The target is CoA pyrophosphatase from Hoyosellaceae.

Target sequence: MTLSVDRALETIARHRPEPVDAPGMQAATALIVTREQDPRALFIRRAQRDGDRWSGHAALPGGKVSPADADRIATARREAHEETGVTGLATIGALDDIKGWFRTGVVTPVVFTIPEPPPLILEPSEVADADWIPLEMLADRAARTRHPYPRLGPWKAWTVPFGETGEPLIIWGLTYRILRRFLDLCR

Starting binder sequence: NKEERKKRFRKLLKTRLRLLKKEIKRVEKLSDKVEKAAKKVMNDGSEENIKELFKVIEEFLDSIDIIFMNIQQIVEDIADQLKEEAEEEQ

The two are predicted to dock like this:
């Protein structure tokens, strides 16, 4: 079934996101979607860091709000550039804020478009790998899995081939929720 | 088909409840570790003892994160099952 990314983008452009006022970390992510006939989205594999249980997991580009950021759109744009070198993003809007678990705080998913995948320059201290995943691949039932995590049990996820190595990327948790919401708008 | 989905749901829920109970016991043990580390700092405020206290506090907070994630997923699994049952009745 063909996804209607244009419909989703039009809906998001008209949307007045509902902010979540909660304590904890304040962050923004960049959902970057191409305007190709078969649209793709940019994902990263986080770099390994000592003491970070979530090292090596799938994410969208993004990070913590900085005092110098004018707004969450600026945060998302800055972090995407710092992590992957991407420029030329056209802002569409934002999805509703997502309250994370206990210490995660609040994440604002900002939606951007770009005509086609540009060359990337990855920041190796932040990003282990990056790739453009076709959205149709995520909509395919074959990509849906329940990934067994220690201490958490089976978790809804997508598992897709990723990057130059082909090492699978497991998309779950917050990143899964963001993309699921976006894909629902595309239907 | 309906009976198999219900059986899988019960198994999933049982697994999540078991993991939640295990994590609660881990928090109980970590609270004891925090107490012991705090007492060491009170007796000897060395940098090494303070770092150990912060490390154990971080382990405690991490375990609390896991509890929240487990509870959230239990709620989502139940909601999904109820939605699926309602759709089957139509």
């Amino acid at each position: 079934m063909t996804l209607s990314v244009d419909r989703a983008l039009e809906t998001i452009a008209r949307h007045r996101p509902e902010p979540v006022d909660a304590p904890g970390m304040q962050a923004a992510t960049a959902l970057i979607v191409t305007r190709e006939q078969d649209p793709r989205a940019l994902f990263i594999r986080r770099a390994q860091r000592d003491g970070d249980r979530w090292s090596g997991h799938a994410a969208l580009p993004g990070g913590k709000v900085s005092p110098a950021d004018a707004d969450r759109i600026a945060t998302a744009r800055r972090e995407a550039h710092e992590e992957t070198g991407v420029t030329g993003l056209a802002t569409i809007g934002a999805l509703d804020d997502i309250k994370g678990w206990f210490r995660t705080g609040v994440v604002t998913p900002v939606v951007f478009t770009i005509p086609e995948p540009p060359p990337l320059i990855l920041e190796p201290s932040e990003v282990a790998d990056a790739d453009w995943i076709p959205l149709e691949m995520l909509a395919d039932r074959a990509a849906r899995t329940r990934h067994p995590y220690p201490r958490l049990g089976p978790w809804k996820a997508w598992t897709v081939p990723f990057g130059e190595t082909g090492e699978p990327l497991i998309i779950w948790g917050l990143t899964y929720r963001i993309l699921r919401r976006f894909l629902d708008l595309c239907r | 088909n309906k009976e198999e989905r219900k059986k899988r749901f019960r198994k999933l829920l049982k697994t999540r409840l078991r993991l939640l109970k295990k994590e609660i016991k881990r928090v109980e043990k970590l609270s004891d570790k925090v107490e012991k580390a705090a007492k060491k700092v009170m007796n000897d405020g060395s940098e090494e003892n303070i770092k150990e206290l912060f490390k154990v506090i971080e382990e405690f907070l991490d375990s609390i994160d896991i509890i929240f994630m487990n509870i959230q997923q239990i709620v989502e699994d139940i909601a999904d099952q109820l939605k699926e049952e309602a759709e089957e009745e139509q």

All structures here were computer models, and the effects on binding were predicted from them rather than measured.

R26L left predicted binding essentially unchanged, so the starting design remained the reference. Arg26, in the binder's first helix, had rested against the target's Arg151 despite their shared positive charge, whereas leucine only grazed it. Relief from repulsion may have been offset by the lost packing.

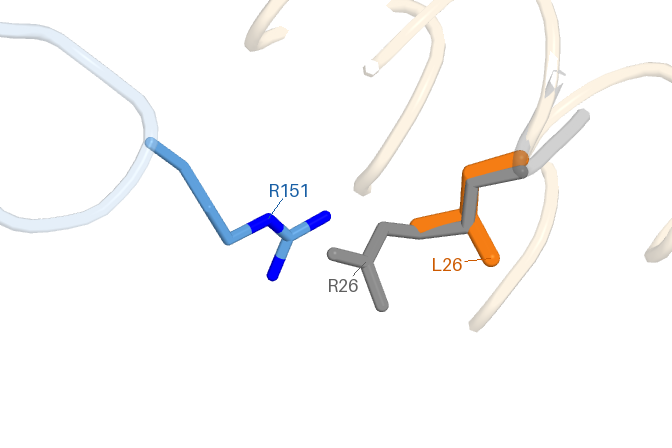
R26L beside target Arg151, with the old side chain in gray, the new one in orange and target residues in blue. Only one of the repeated predictions is pictured each time, with dashes for its possible hydrogen bonds; some don't hold up in repeat predictions, and the text doesn't count them.

S63M brought a predicted loss. Ser63, in the binder's second helix, had just brushed the target's Arg151. The mutant could not be placed reliably on the target, so crowding by the longer methionine is only a possible explanation.

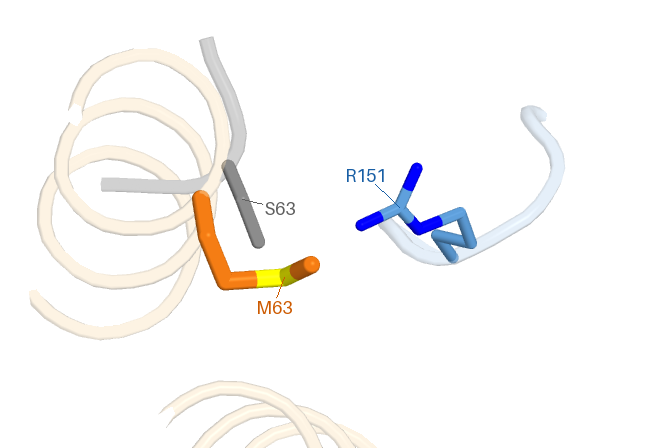
S63M and target Arg151.

Q72D+Q73N produced a predicted gain and became the reference. Both changes shortened side chains in the second helix. Asp72 kept little of glutamine's contact with the target's Trp101, while Asn73 still lay against target Trp155. Elsewhere, binder Arg16 met target Pro154, Leu19 met Arg151 and Asp62 formed a salt bridge to Arg103, although Met69 left Trp172. The benefit may have come from this resettling, and neither change could be credited alone.

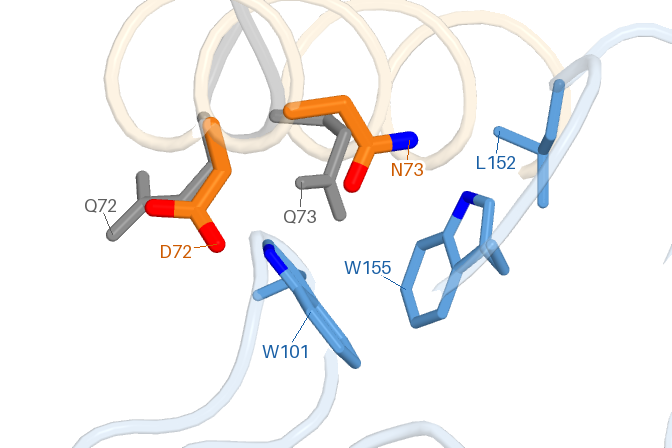
Q72D+Q73N with target Trp101, Leu152 and Trp155.

With M69L+E76R, predicted binding held steady and the reference stayed. In the second helix, leucine kept methionine's contacts with target Trp54 and Leu152 but missed Trp101 and Trp155. Arg76 gave up glutamate's salt bridges to target Lys156 and Arg180 and lay against the like-charged Arg177. A new hydrogen bond from binder Asp72 to target Trp101 may have compensated in part.

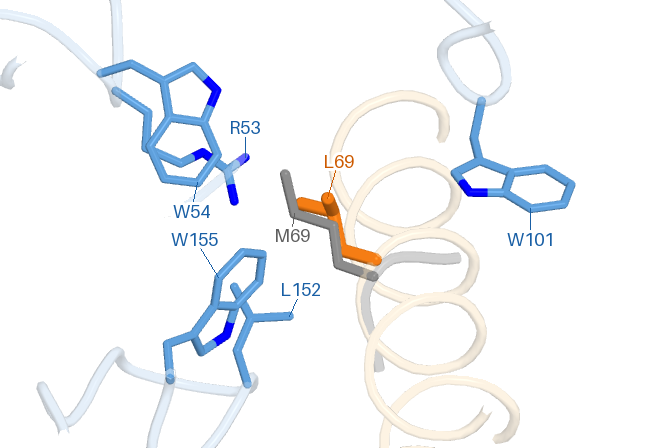
M69L among target Arg53, Trp54, Trp101, Leu152 and Trp155.

R18K made no appreciable difference to the prediction and was not kept. Neither side chain at this first-helix position made lasting contact with the target, and the positive charge was preserved.

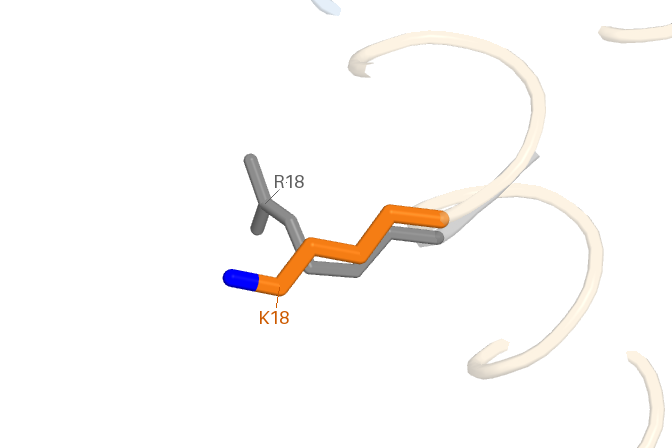
R18K, with no target residue near enough to draw.

A large predicted loss followed E23Y+R26I. Both first-helix residues had faced the target's Arg151, Glu23 forming a salt bridge and Arg26 lying against it. No dependable bound arrangement emerged for the mutant. Since leucine had been tolerated at position 26, removal of the acid was the likelier cause, though isoleucine could have contributed.

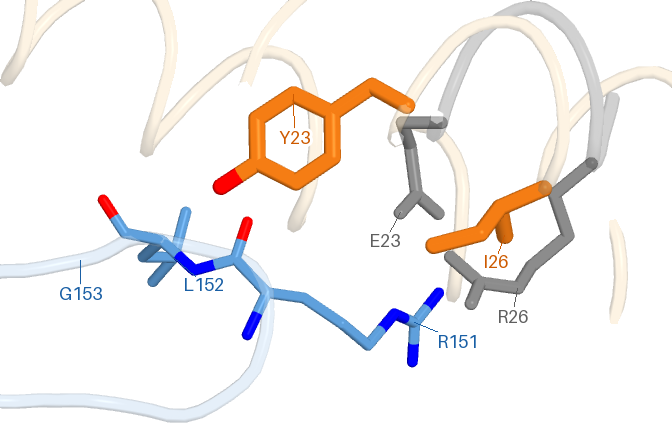
E23Y+R26I overlaid on the reference pose, with target Arg151, Leu152 and Gly153.

E23Y alone gave a predicted loss, again with an uncertain placement on the target. Tyrosine is neutral and cannot reproduce glutamate's charge pairing with target Arg151, which suggested that this salt bridge helped anchor the first helix.

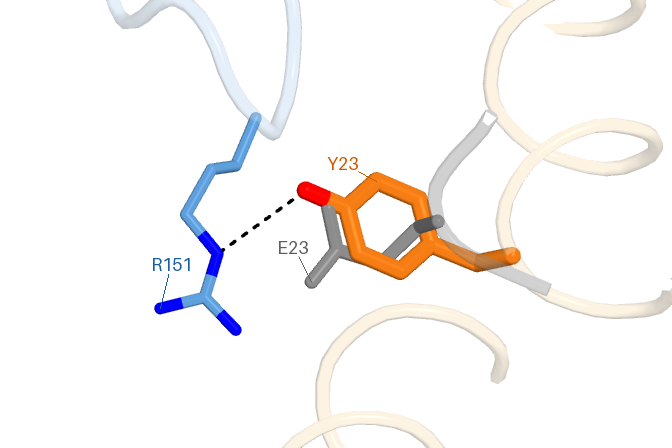
E23Y and target Arg151.

For R16E+N70Y, the predicted loss was large. Arg16, in the first helix, had hydrogen-bonded to the backbone of target Leu152 and Pro154, and Asn70, in the second, to the backbone of Arg151. Glutamate cannot donate such bonds, and tyrosine may have been too bulky to replace asparagine. The mutant's position was too uncertain to tell which mattered more.

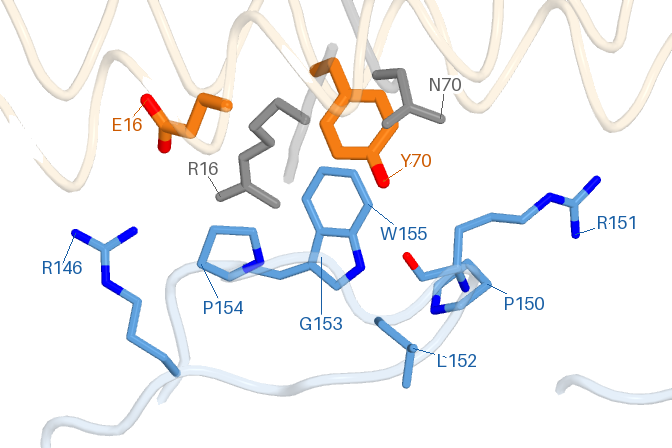
R16E+N70Y with target Arg146 and the stretch from Pro150 to Trp155.

D77N yielded a predicted gain and was carried forward as the reference. Asp77, in the second helix, had only skimmed the target's Arg146, and the neutral asparagine had no persistent partner. Binder Met69 regained target Trp172, while Asp72 lay against Trp101 and hydrogen-bonded to it. Any benefit therefore seemed indirect, as the contacts at position 77 did not explain it.

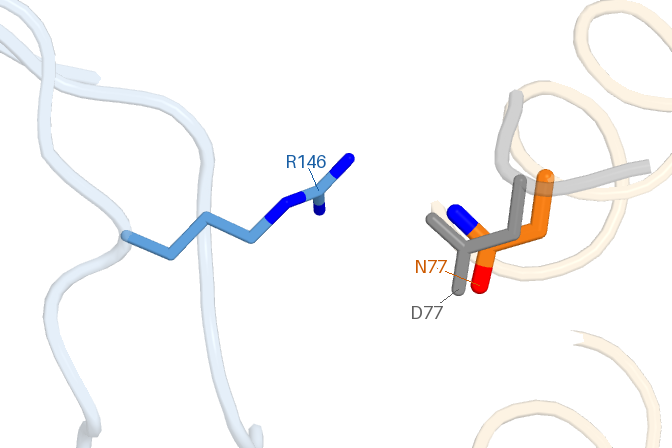
D77N and target Arg146.

F68E led to a predicted loss. Phe68, in the second helix, had nestled against Trp101 and Phe102 in a target loop. Glutamate still touched Trp101, and added a salt bridge to target Lys99 and a hydrogen bond to the Phe102 backbone, but nearby binder residues lost some packing. The polar links apparently could not replace a ring that covered aromatic surface, perhaps because a charged group is costly to pull out of water.

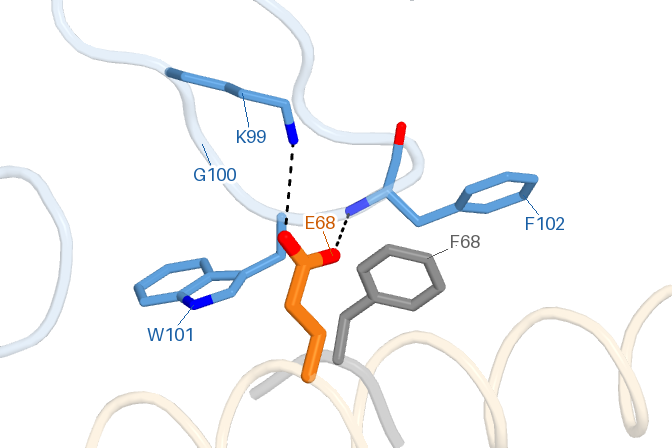
F68E with target Lys99, Gly100, Trp101 and Phe102.

L12S+E23A resulted in a large predicted loss. These first-helix changes removed the leucine that covered target Pro154 and the glutamate that paired with target Arg151. Both replacements were probably too small to do those jobs, but the mutant had no trustworthy pose in which to check.

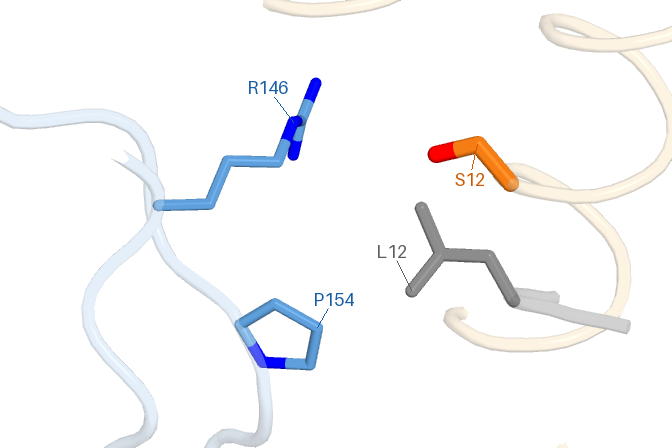
L12S with target Arg146 and Pro154.

The prediction for L12I+E76M was a loss. Ile12 no longer rested on the target's Pro154 and made only glancing contact with Arg146. Met76 exchanged a salt bridge to target Lys156 for packing against Trp155, Tyr176 and Arg180. Because Glu76 had been replaced earlier without a net penalty, suspicion fell more on isoleucine, whose branch near the backbone gives it a different reach from leucine.

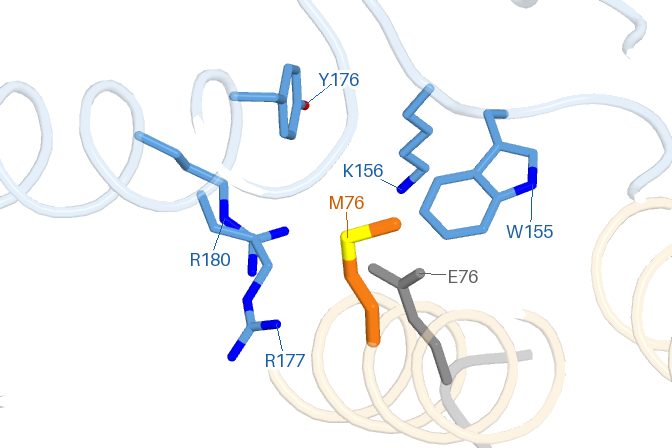
E76M among target Trp155, Lys156, Tyr176, Arg177 and Arg180.

R16F+M69Y also came out as a predicted loss. Phe16 lay over target Gly153 and Pro154 in place of arginine's backbone hydrogen bonds. Tyr69 kept target Trp54, Leu152 and Trp155 but lost Trp101 and Trp172. A rigid ring may have fitted this tryptophan cluster less well than flexible methionine, although the two changes were not separated.

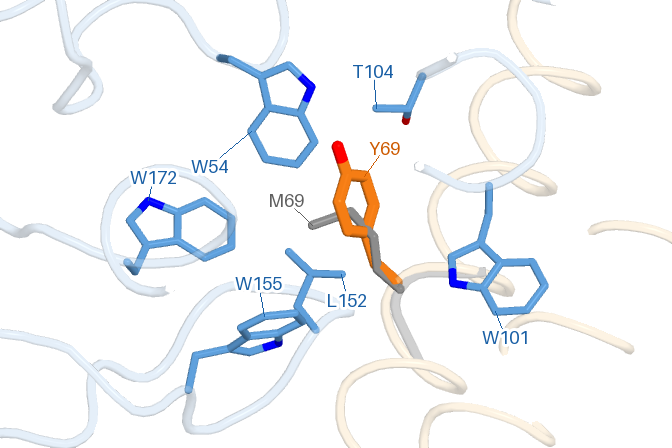
M69Y with target Trp54, Trp101, Thr104, Leu152, Trp155 and Trp172.

L12G+L19I caused a large predicted loss. In the first helix, Gly12 lost hold of target Pro154, and Ile19 kept Leu152 but not Arg151. Binder Asn70 also lost its hydrogen bond to the target backbone, and Met69 left Trp155. Glycine removes packing and tends to destabilize helices, so it may have loosened the wider interface. A new salt bridge between binder Lys83 and target Asp184 evidently did not make up the difference.

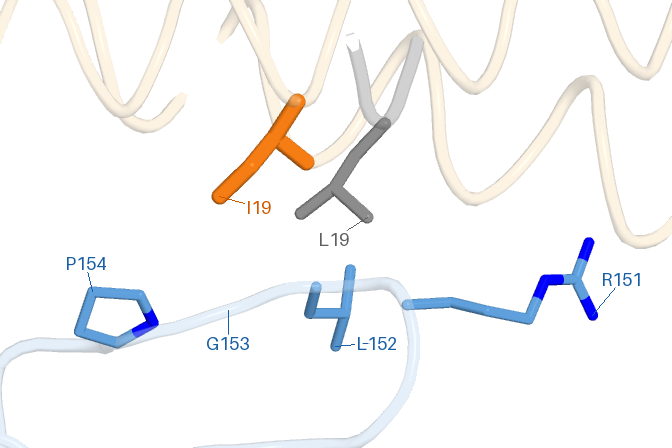
L19I with target Arg151, Leu152, Gly153 and Pro154.

K6R+R16N delivered a predicted gain and became the reference. Position 6, early in the first helix, had no sustained target contact before or after. Asn16 gave up arginine's backbone hydrogen bonds and only brushed target Pro154, but it also removed a positive charge near target Arg146, which now hydrogen-bonded to binder Asn77. Reduced repulsion may have helped. If so, it was no guarantee, since the paired changes that placed glutamate or phenylalanine here had also removed that charge.

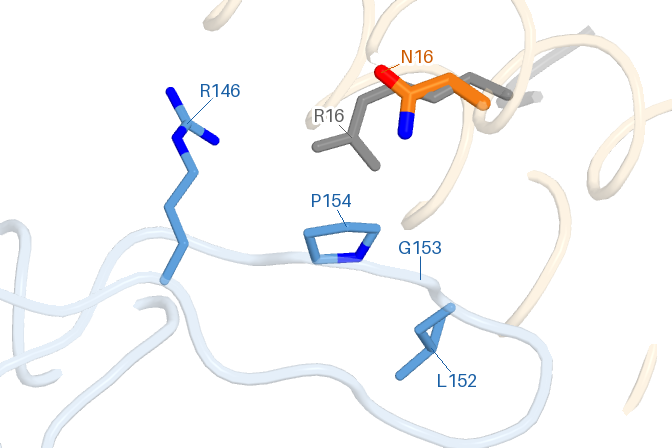
R16N with target Arg146, Leu152, Gly153 and Pro154.

E23Y, made on this reference, gave a large predicted loss. Tyr23 lay against the target's Arg151 and hydrogen-bonded to it, but the salt bridge was gone. Binder Arg26 also left Arg151, and Met69 lost target Trp155. The glutamate may have both held Arg151 and made the neighboring positive charge of Arg26 tolerable.

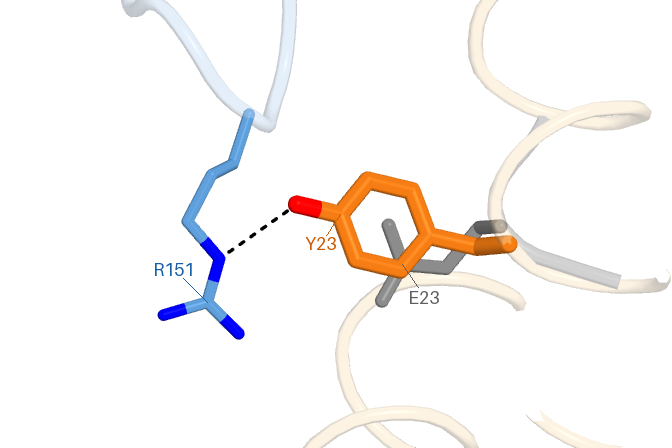
E23Y beside target Arg151.

The best design overall carried K6R+R16N+Q72D+Q73N+D77N. It showed a large predicted gain over the start, with a confidently modelled interface.

Its sequence: NKEERRKRFRKLLKTNLRLLKKEIKRVEKLSDKVEKAAKKVMNDGSEENIKELFKVIEEFLDSIDIIFMNIDNIVENIADQLKEEAEEEQ

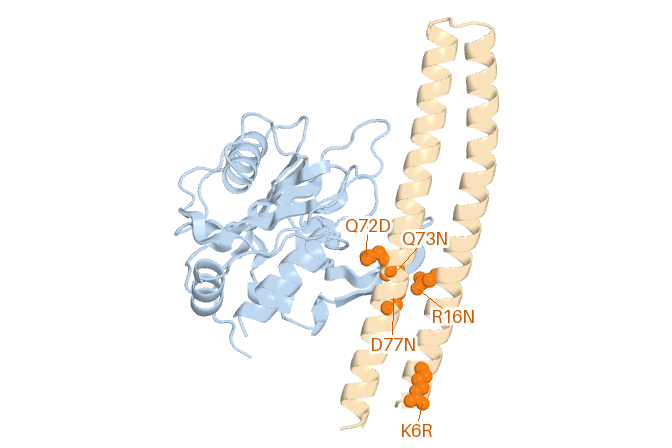
The final complex, with the target in pale blue, the binder in pale orange and the side chains that differ from the start as orange spheres.

Against this target, the predictions favored a hydrophobic center flanked by acids that meet the target's basic residues. Binder Phe68 covered target Trp101 and Phe102, and flexible Met69 reached Leu152 and the surrounding tryptophans, though leucine was tolerated there in one pair. Binder Leu61, Ile64 and Ile66 added packing but were never varied. Leu12 on target Pro154 also appeared important, as every mutant replacing it was a predicted loss, albeit always with a second change.

The best-supported charge requirement was binder Glu23 opposite target Arg151. Other salt bridges, untested by changes, joined binder Asp62 to Arg151, Glu58 and Asp65 to Arg103, and Asp80 to Lys156.

Short polar side chains suited the remaining sites. In the final model, binder Asp72 hydrogen-bonded to target Trp101 and paired with Arg177, Asn70 and Asn73 bonded to the target backbone, and Asn77 bonded to Arg146. Asparagine was also accommodated at position 16, while positions 18 and 26 tolerated the single changes tried.

The predictions argued against removing the acid at binder position 23, putting an acid in place of Phe68 or enlarging Ser63 to methionine. With less certainty, they also disfavored replacing Leu12 or putting aromatic rings at positions 16, 69 and 70.